The target was small ribosomal subunit protein bS6.

Target sequence: MNNYELMVIYTPILSNDEFKAATKNLKKFITDNGGEIVGDNPWGLKSFAYPIDKKTTGLYYVLEFKAAPSFNSKLQIQMSRDESIMRTLLTALDKHAVAYNARKRNGESTNVKSNSLTENTEA

Starting nanobody, numbered sequentially along the chain, as is the target: QVQLQESGGGLVQPGGSLRLSCAASGFTFGDYLDSWVRQAPGEGREWVSAITSRSGSTYYADSVKGRFTIARDNVKNTLYLLMDSLKSDDTAVYYCARIIYDPRTKSASDIWGQGTQVTVSS

All structures and binding effects described here were predicted by computation, and none was measured.

## Mutant 1: D31G/T52D

The starting design served as the first reference. Its D31, in CDR1, and T52, in CDR2, both rested against target I13. Replacing them together was predicted to be harmful, and the mutant could not be placed reliably on the target. Glycine removes a side chain and aspartate brings charge near a hydrophobic residue, so either substitution might have been responsible.

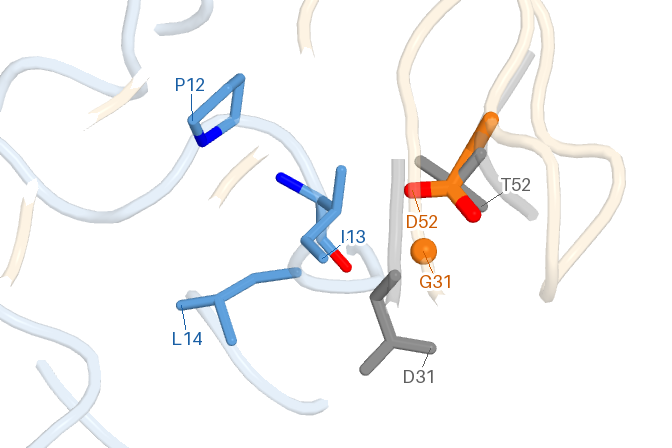
D31G/T52D near target P12, I13 and L14, with old side chains in gray, new ones in orange and target residues in blue. Only one of the repeated predictions is pictured each time, with dashes for its possible hydrogen bonds; a bond that most other predictions lack is treated as absent in the text.

## Mutant 2: K106A

In CDR3, K106 hydrogen-bonded to the backbone of target S80 and D82. The alanine mutant was predicted to bind more weakly than the reference. No dependable model of the complex emerged, but a methyl group cannot donate hydrogen bonds as lysine's amine does, which probably explains the loss.

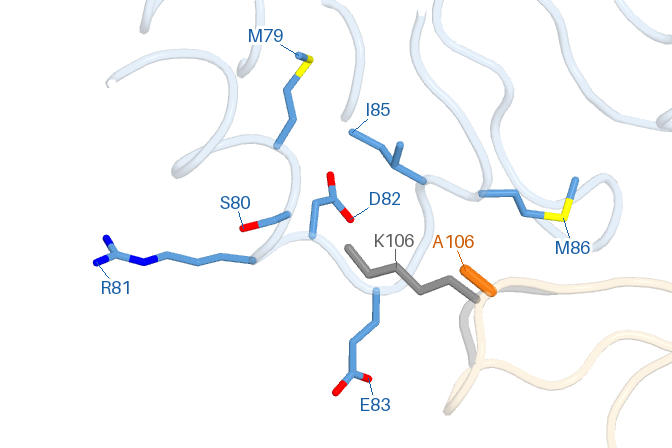
K106A beside target residues M79 to E83, I85 and M86.

## Mutant 3: Y59R

Y59, in CDR2, hydrogen-bonded to the backbone of target L14 and lay against target L45. With arginine there, the nanobody was predicted to bind far more tightly, and it became the reference.

In a shifted pose, R59 kept the L14 bond, added one to target N16, and contacted target N16, L59 and A123. Binder S57 and T58 also gained hydrogen bonds to N16. The benefit may have come from this polar network, from removing a rigid ring that constrained the pose, or from both.

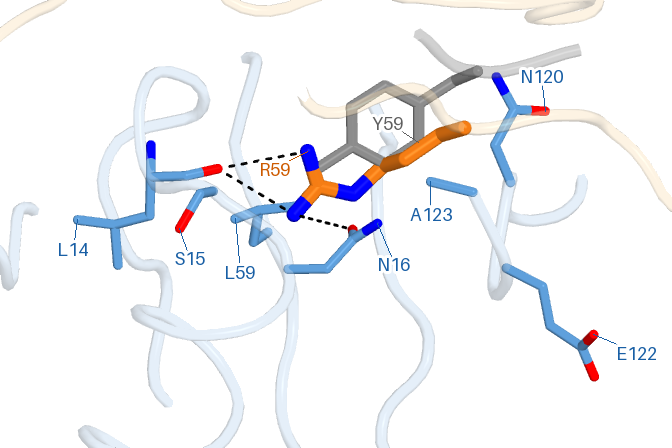
Y59R among target L14, S15, N16, L59 and A123.

## Mutant 4: T58Y/I99Y

Binder T58 bonded through its backbone to target N16, while I99, in CDR3, touched target T57. Two tyrosines in their place were predicted to be harmful.

Y58 lay against target E122 and hydrogen-bonded to it, and Y99 still met T57. The pose moved, adding contacts with target P12, E83 and I85 but costing binder R59 its packing against N16. New contacts thus did not guarantee a better fit, and neither tyrosine could be singled out as the cause.

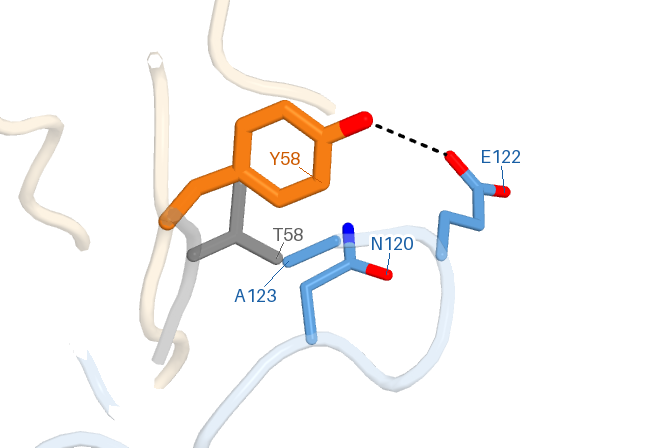
T58Y with target N120, E122 and A123.

## Mutant 5: S55Y

S55, in CDR2, only grazed target S15. Weaker binding was predicted for the tyrosine mutant. Its ring made just a glancing contact with target E18, so it may have added bulk without finding a surface to cover, although the contacts gave no clear explanation.

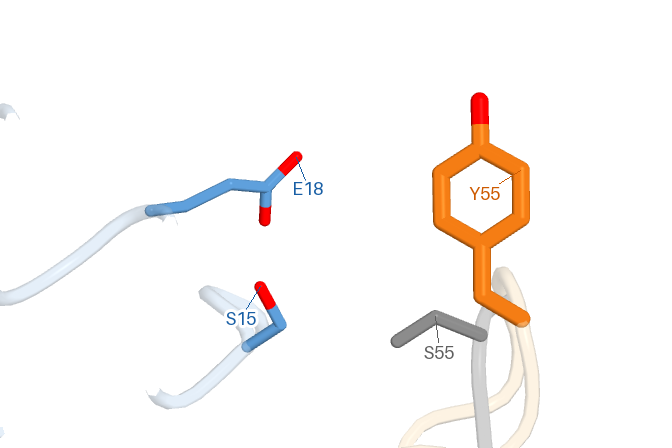
S55Y near target S15 and E18.

## Mutant 6: S57D/A108D

Binder S57 touched target S15 and hydrogen-bonded to both the backbone and side chain of target N16. A108, in CDR3, sat against target P12. This pair of substitutions was predicted to be very harmful.

D57 kept S15 and the backbone bond but lost the side-chain bond, and D108 left P12 and merely brushed target T57. As the pose shifted, binder T58 and R59 lost contacts with N16, and binder W47 parted from T57. A disrupted polar network and a charge beside proline were both plausible causes.

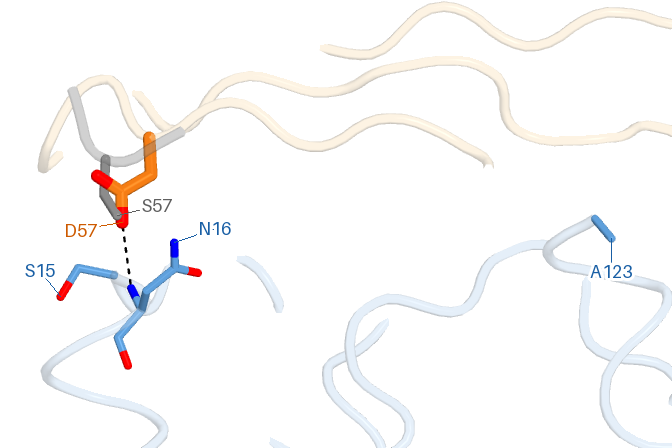
S57D beside target S15, N16 and A123.

## Mutant 7: R59S

Binder R59 hydrogen-bonded to target L14 and N16 and reached target L59 and A123. Shortening it to serine was predicted to be harmless but no improvement, so the reference kept arginine.

S59 hardly reached N16, and in the altered pose binder S57 lost its bonds to that residue, while binder D110 gained one to target T57. Arginine's contacts were apparently replaceable, which suggests that Y59R owed much of its benefit to the removal of tyrosine.

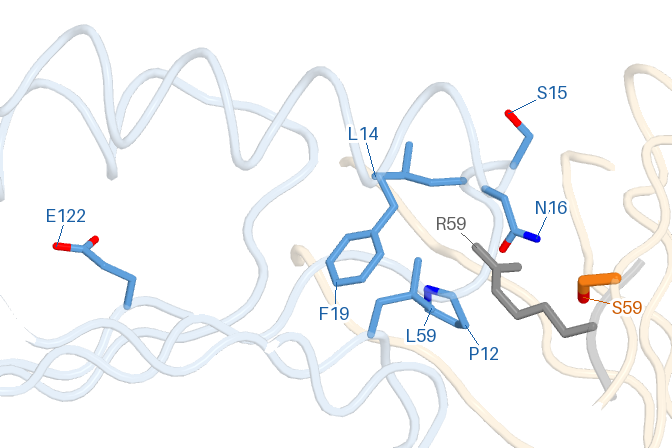
R59S with target P12, L14, N16 and L59.

## Mutant 8: L33F/Y101I

L33, in CDR1, contacted target L45. Y101, in CDR3, nestled against target T11, I13 and M86 and hydrogen-bonded to the backbone of target E83. The double mutant was predicted to bind far more weakly, and it had no reliable pose. Isoleucine offers neither tyrosine's flat ring nor its hydroxyl, a likely cost, but the larger F33 could also have contributed.

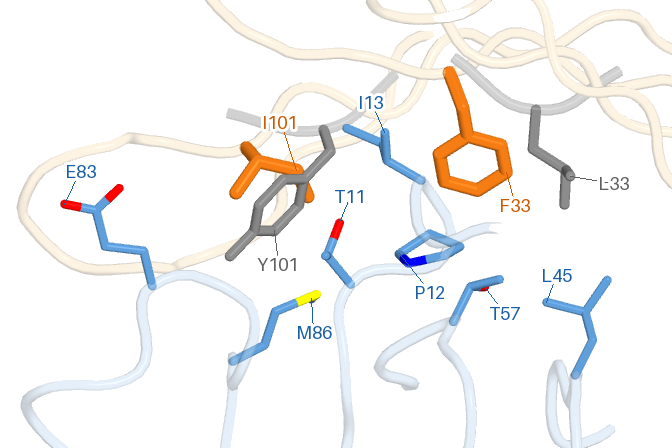
L33F/Y101I with target T11, I13, L45, E83 and M86.

## Mutant 9: Y32T/R59Y

Y32, in CDR1, lightly touched target I13, and binder R59 held its bonds to target L14 and N16. Introducing threonine while restoring the original tyrosine was predicted to be harmful.

T32 still skimmed I13. The nanobody shifted, bringing Y59 against target L45, L117, T118 and E119, and binder S57 and T58 lost their bonds to N16. This agreed with tyrosine favoring a poorer pose, though an effect of Y32T could not be excluded.

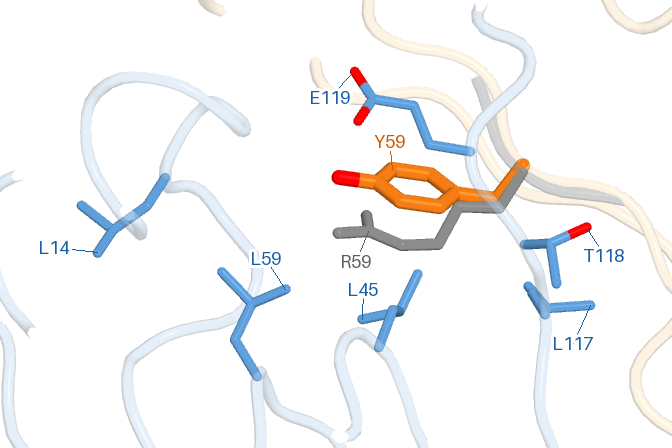
R59Y near target L45, L117, T118 and E119, with the old binder superimposed on the new pose.

## Mutant 10: D31E

Binder D31 leaned on target I13. Lengthening it to glutamate was predicted to leave binding about the same, and the substitution was not kept. E31 maintained that contact, and binder D110 gained a hydrogen bond to target T57. Preserving both charge and contact probably made the exchange easy to tolerate.

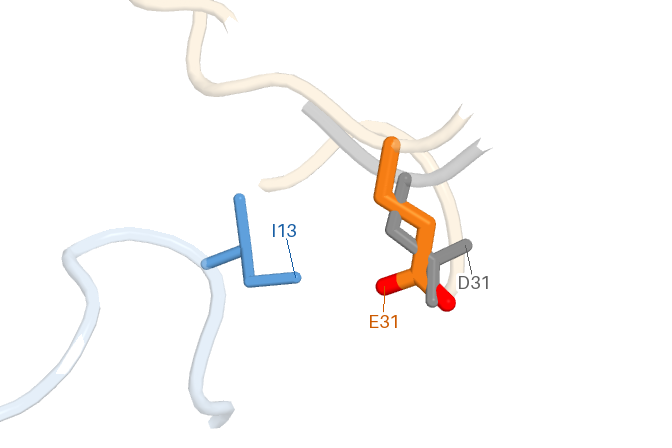
D31E next to target I13.

## Mutant 11: I99V/A108L

In CDR3, I99 met target T57 and A108 met target P12. Together, the substitutions were predicted to be helpful, and they joined Y59R in the reference.

V99 only grazed target P12 and I13, whereas L108 spanned target P12, T57 and M86. With the pose adjusted, binder K106 gained packing and a backbone hydrogen bond at target I85, and binder R59 traded packing on target N16 for L45. Leucine plausibly filled a largely nonpolar patch, perhaps with valine making room, but their contributions were not separated.

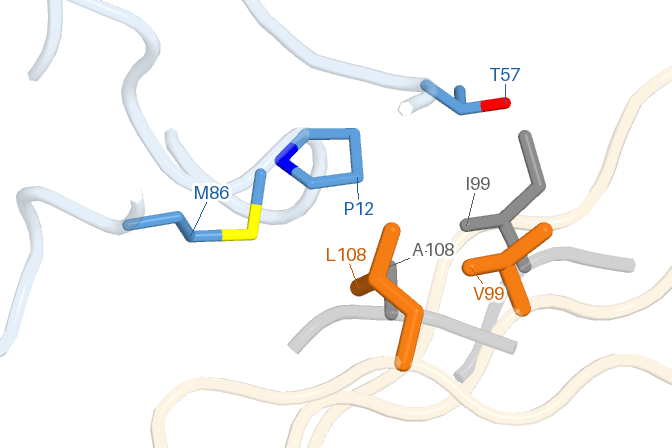
I99V/A108L with target P12, T57 and M86.

## Mutant 12: F29S

F29, in CDR1, had no consistent contact with the target. Serine was predicted to be harmless there, with no gain, and the reference stayed as it was. S29 made no lasting contact either, as expected of a position outside the interface.

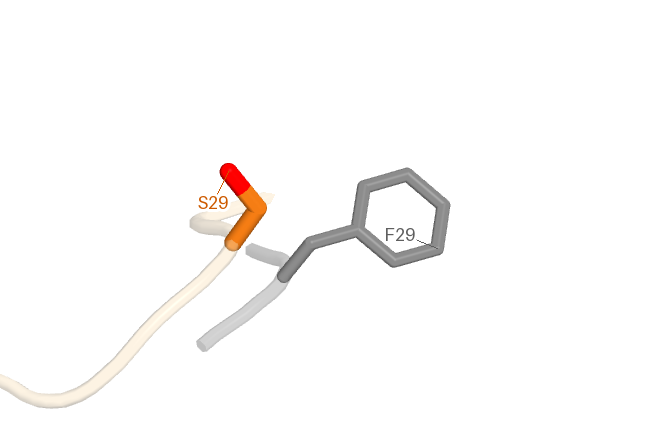
F29S, with no target residue close enough to be drawn.

## Mutant 13: L33F

In the current reference, L33 lay against target P12 and L45. Phenylalanine, this time on its own, was predicted to weaken binding.

F33 retained P12 but lost L45, while binder K106 picked up a hydrogen bond to the backbone of target M79. The rigid ring probably fitted this space less well than branched leucine, so being hydrophobic was not enough.

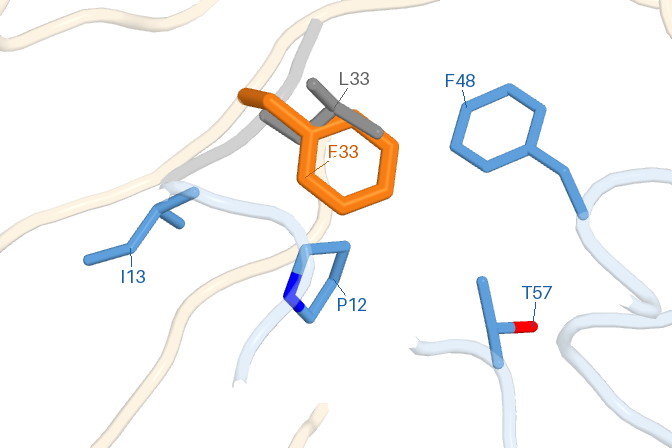
L33F near target P12, I13, F48 and T57, with the old binder overlaid on the new pose.

## Mutant 14: S53H

S53 belonged to CDR2 but did not steadily touch the target. The histidine mutant was predicted to bind about as tightly as the reference and was not carried forward. H53 likewise found no partner, which probably explains why its extra size mattered little.

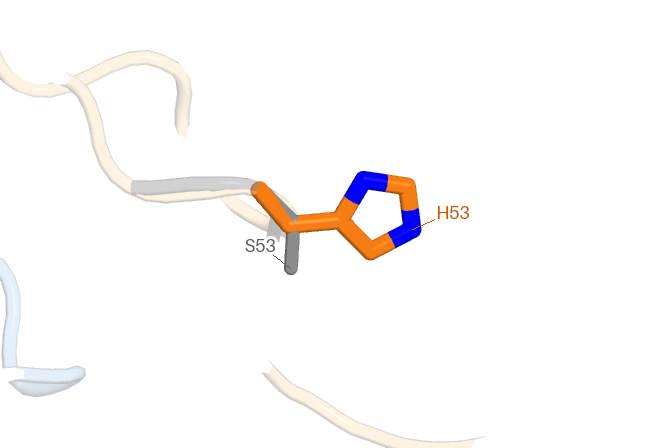
S53H, with no target residue near enough to appear.

## Mutant 15: Y32L

Binder Y32 made only marginal contact with target I13. The change to leucine was predicted to be very harmful, leaving no trustworthy pose.

So faint a contact does not explain the result. Tyrosine may have supported the shape of the binding loops, although the earlier mutant carrying T32 still adopted a pose, so the ring was not always required for one.

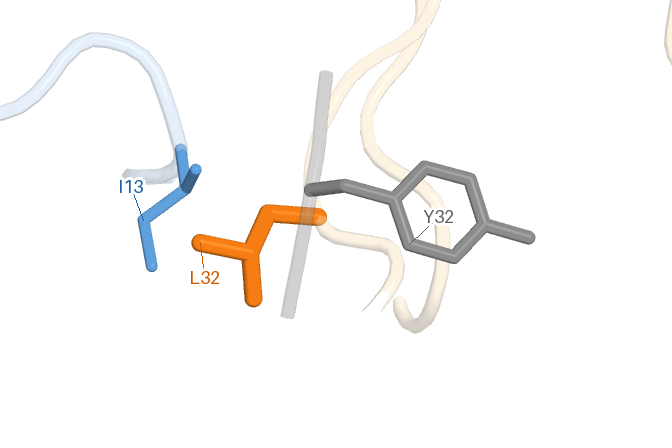
Y32L beside target I13, with the mutant superimposed on the earlier design's pose.

## Mutant 16: L108Q

Binder L108 covered target P12, T57 and M86. Much weaker binding was predicted with glutamine in its place.

Q108 hydrogen-bonded to the backbone of T57 but gave up leucine's packing, and binder K106 lost contact with M86. Because the two side chains are similar in size, the likely lesson is that this patch favors a nonpolar surface over a hydrogen bond. The earlier mutant containing A108D fitted that reading too.

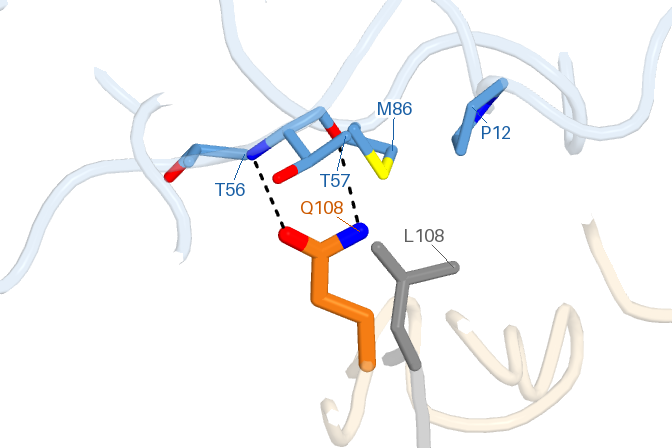
L108Q among target P12, T56, T57 and M86.

## Mutant 17: D110I

D110, in CDR3, had no stable target contact in the reference. Isoleucine was predicted to be helpful, and this mutant became the new reference.

I110 settled against target D53 and K54, and the binder's framework residues V37 and W47 gained contact with target I52. Binder R59 added a bond to the backbone of target P12 but left L45, and binder D31 left target I13. Exchanging a negative charge for a nonpolar group probably let the nanobody close against the loop carrying the acidic D53.

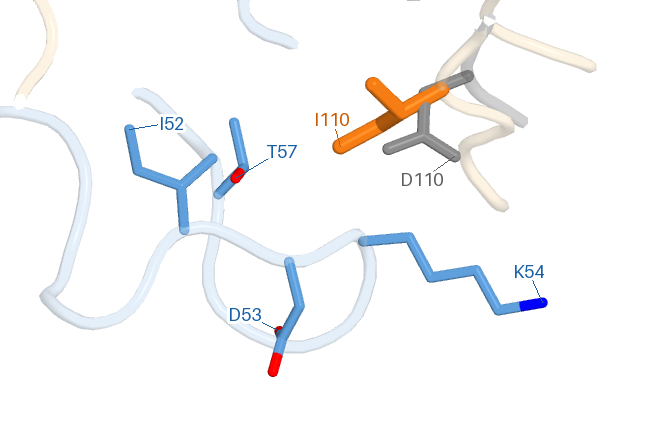
D110I with target I52, D53, K54 and T57, the old binder overlaid on the new pose.

## Mutant 18: R59Y/I110D

Binder R59 hydrogen-bonded to target P12, L14 and N16 and touched target L59, while binder I110 rested on target D53 and K54. Returning both to their starting identities was predicted to be harmful.

Y59 again lay against target L45 and L117 to E119, and D110 had no steady partner. Binder V37 and W47 lost target I52, and binder S57 lost target S15, though contacts formed with target K46 and N120. The result was consistent with undoing two helpful substitutions, without showing the share of each.

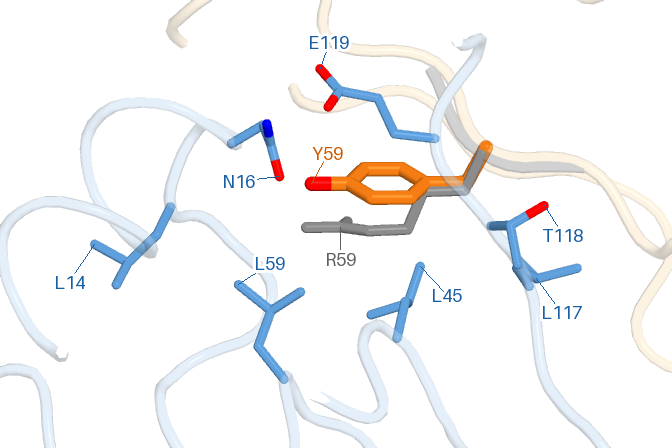
R59Y near target L14, N16, L45 and L117 to E119, with the old binder superimposed on the new pose.

## What the predictions favored

The best design overall was mutant 17, carrying Y59R/I99V/A108L/D110I. It was predicted to bind far more tightly than the starting nanobody, with moderate confidence in the modelled interface.

Final sequence: QVQLQESGGGLVQPGGSLRLSCAASGFTFGDYLDSWVRQAPGEGREWVSAITSRSGSTRYADSVKGRFTIARDNVKNTLYLLMDSLKSDDTAVYYCARVIYDPRTKSLSIIWGQGTQVTVSS

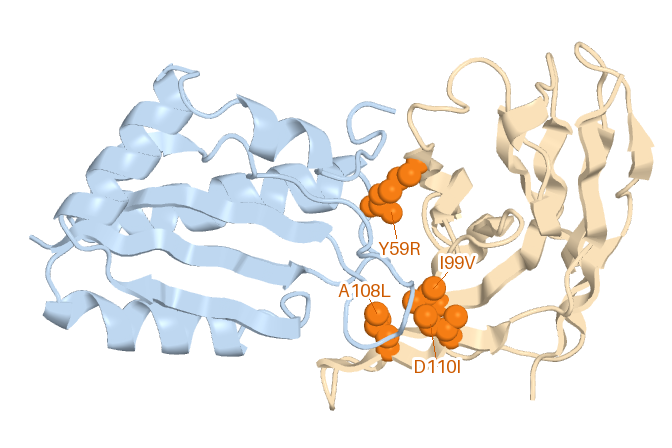
The whole final complex, with the target in pale blue, the binder in pale orange and the side chains changed by Y59R/I99V/A108L/D110I as orange spheres.

In CDR3, the predictions favored nonpolar side chains at two positions: leucine at 108, against target P12, K54, T57 and M86, and isoleucine at 110, against target D53 and K54. Nearby, framework V37, R45, W47 and W112 gathered around target I52. They also favored keeping K106 for its bonds to the backbone of target S80, D82 and I85. Binder Y101, against target T11, I13 and M86, appeared worth preserving, though it was never changed alone.

In CDR2, the favored surface was polar. R54 formed a salt bridge with target E18, and S57, T58 and R59 hydrogen-bonded to target N16. Position 59 did about as well with serine as with arginine, and worse with tyrosine.

The predictions argued against glutamine at binder position 108, aspartate at 110, alanine at 106, aromatic bulk at 33 or 55, and leucine in place of Y32. Substitutions D31E, F29S and S53H offered no predicted gain.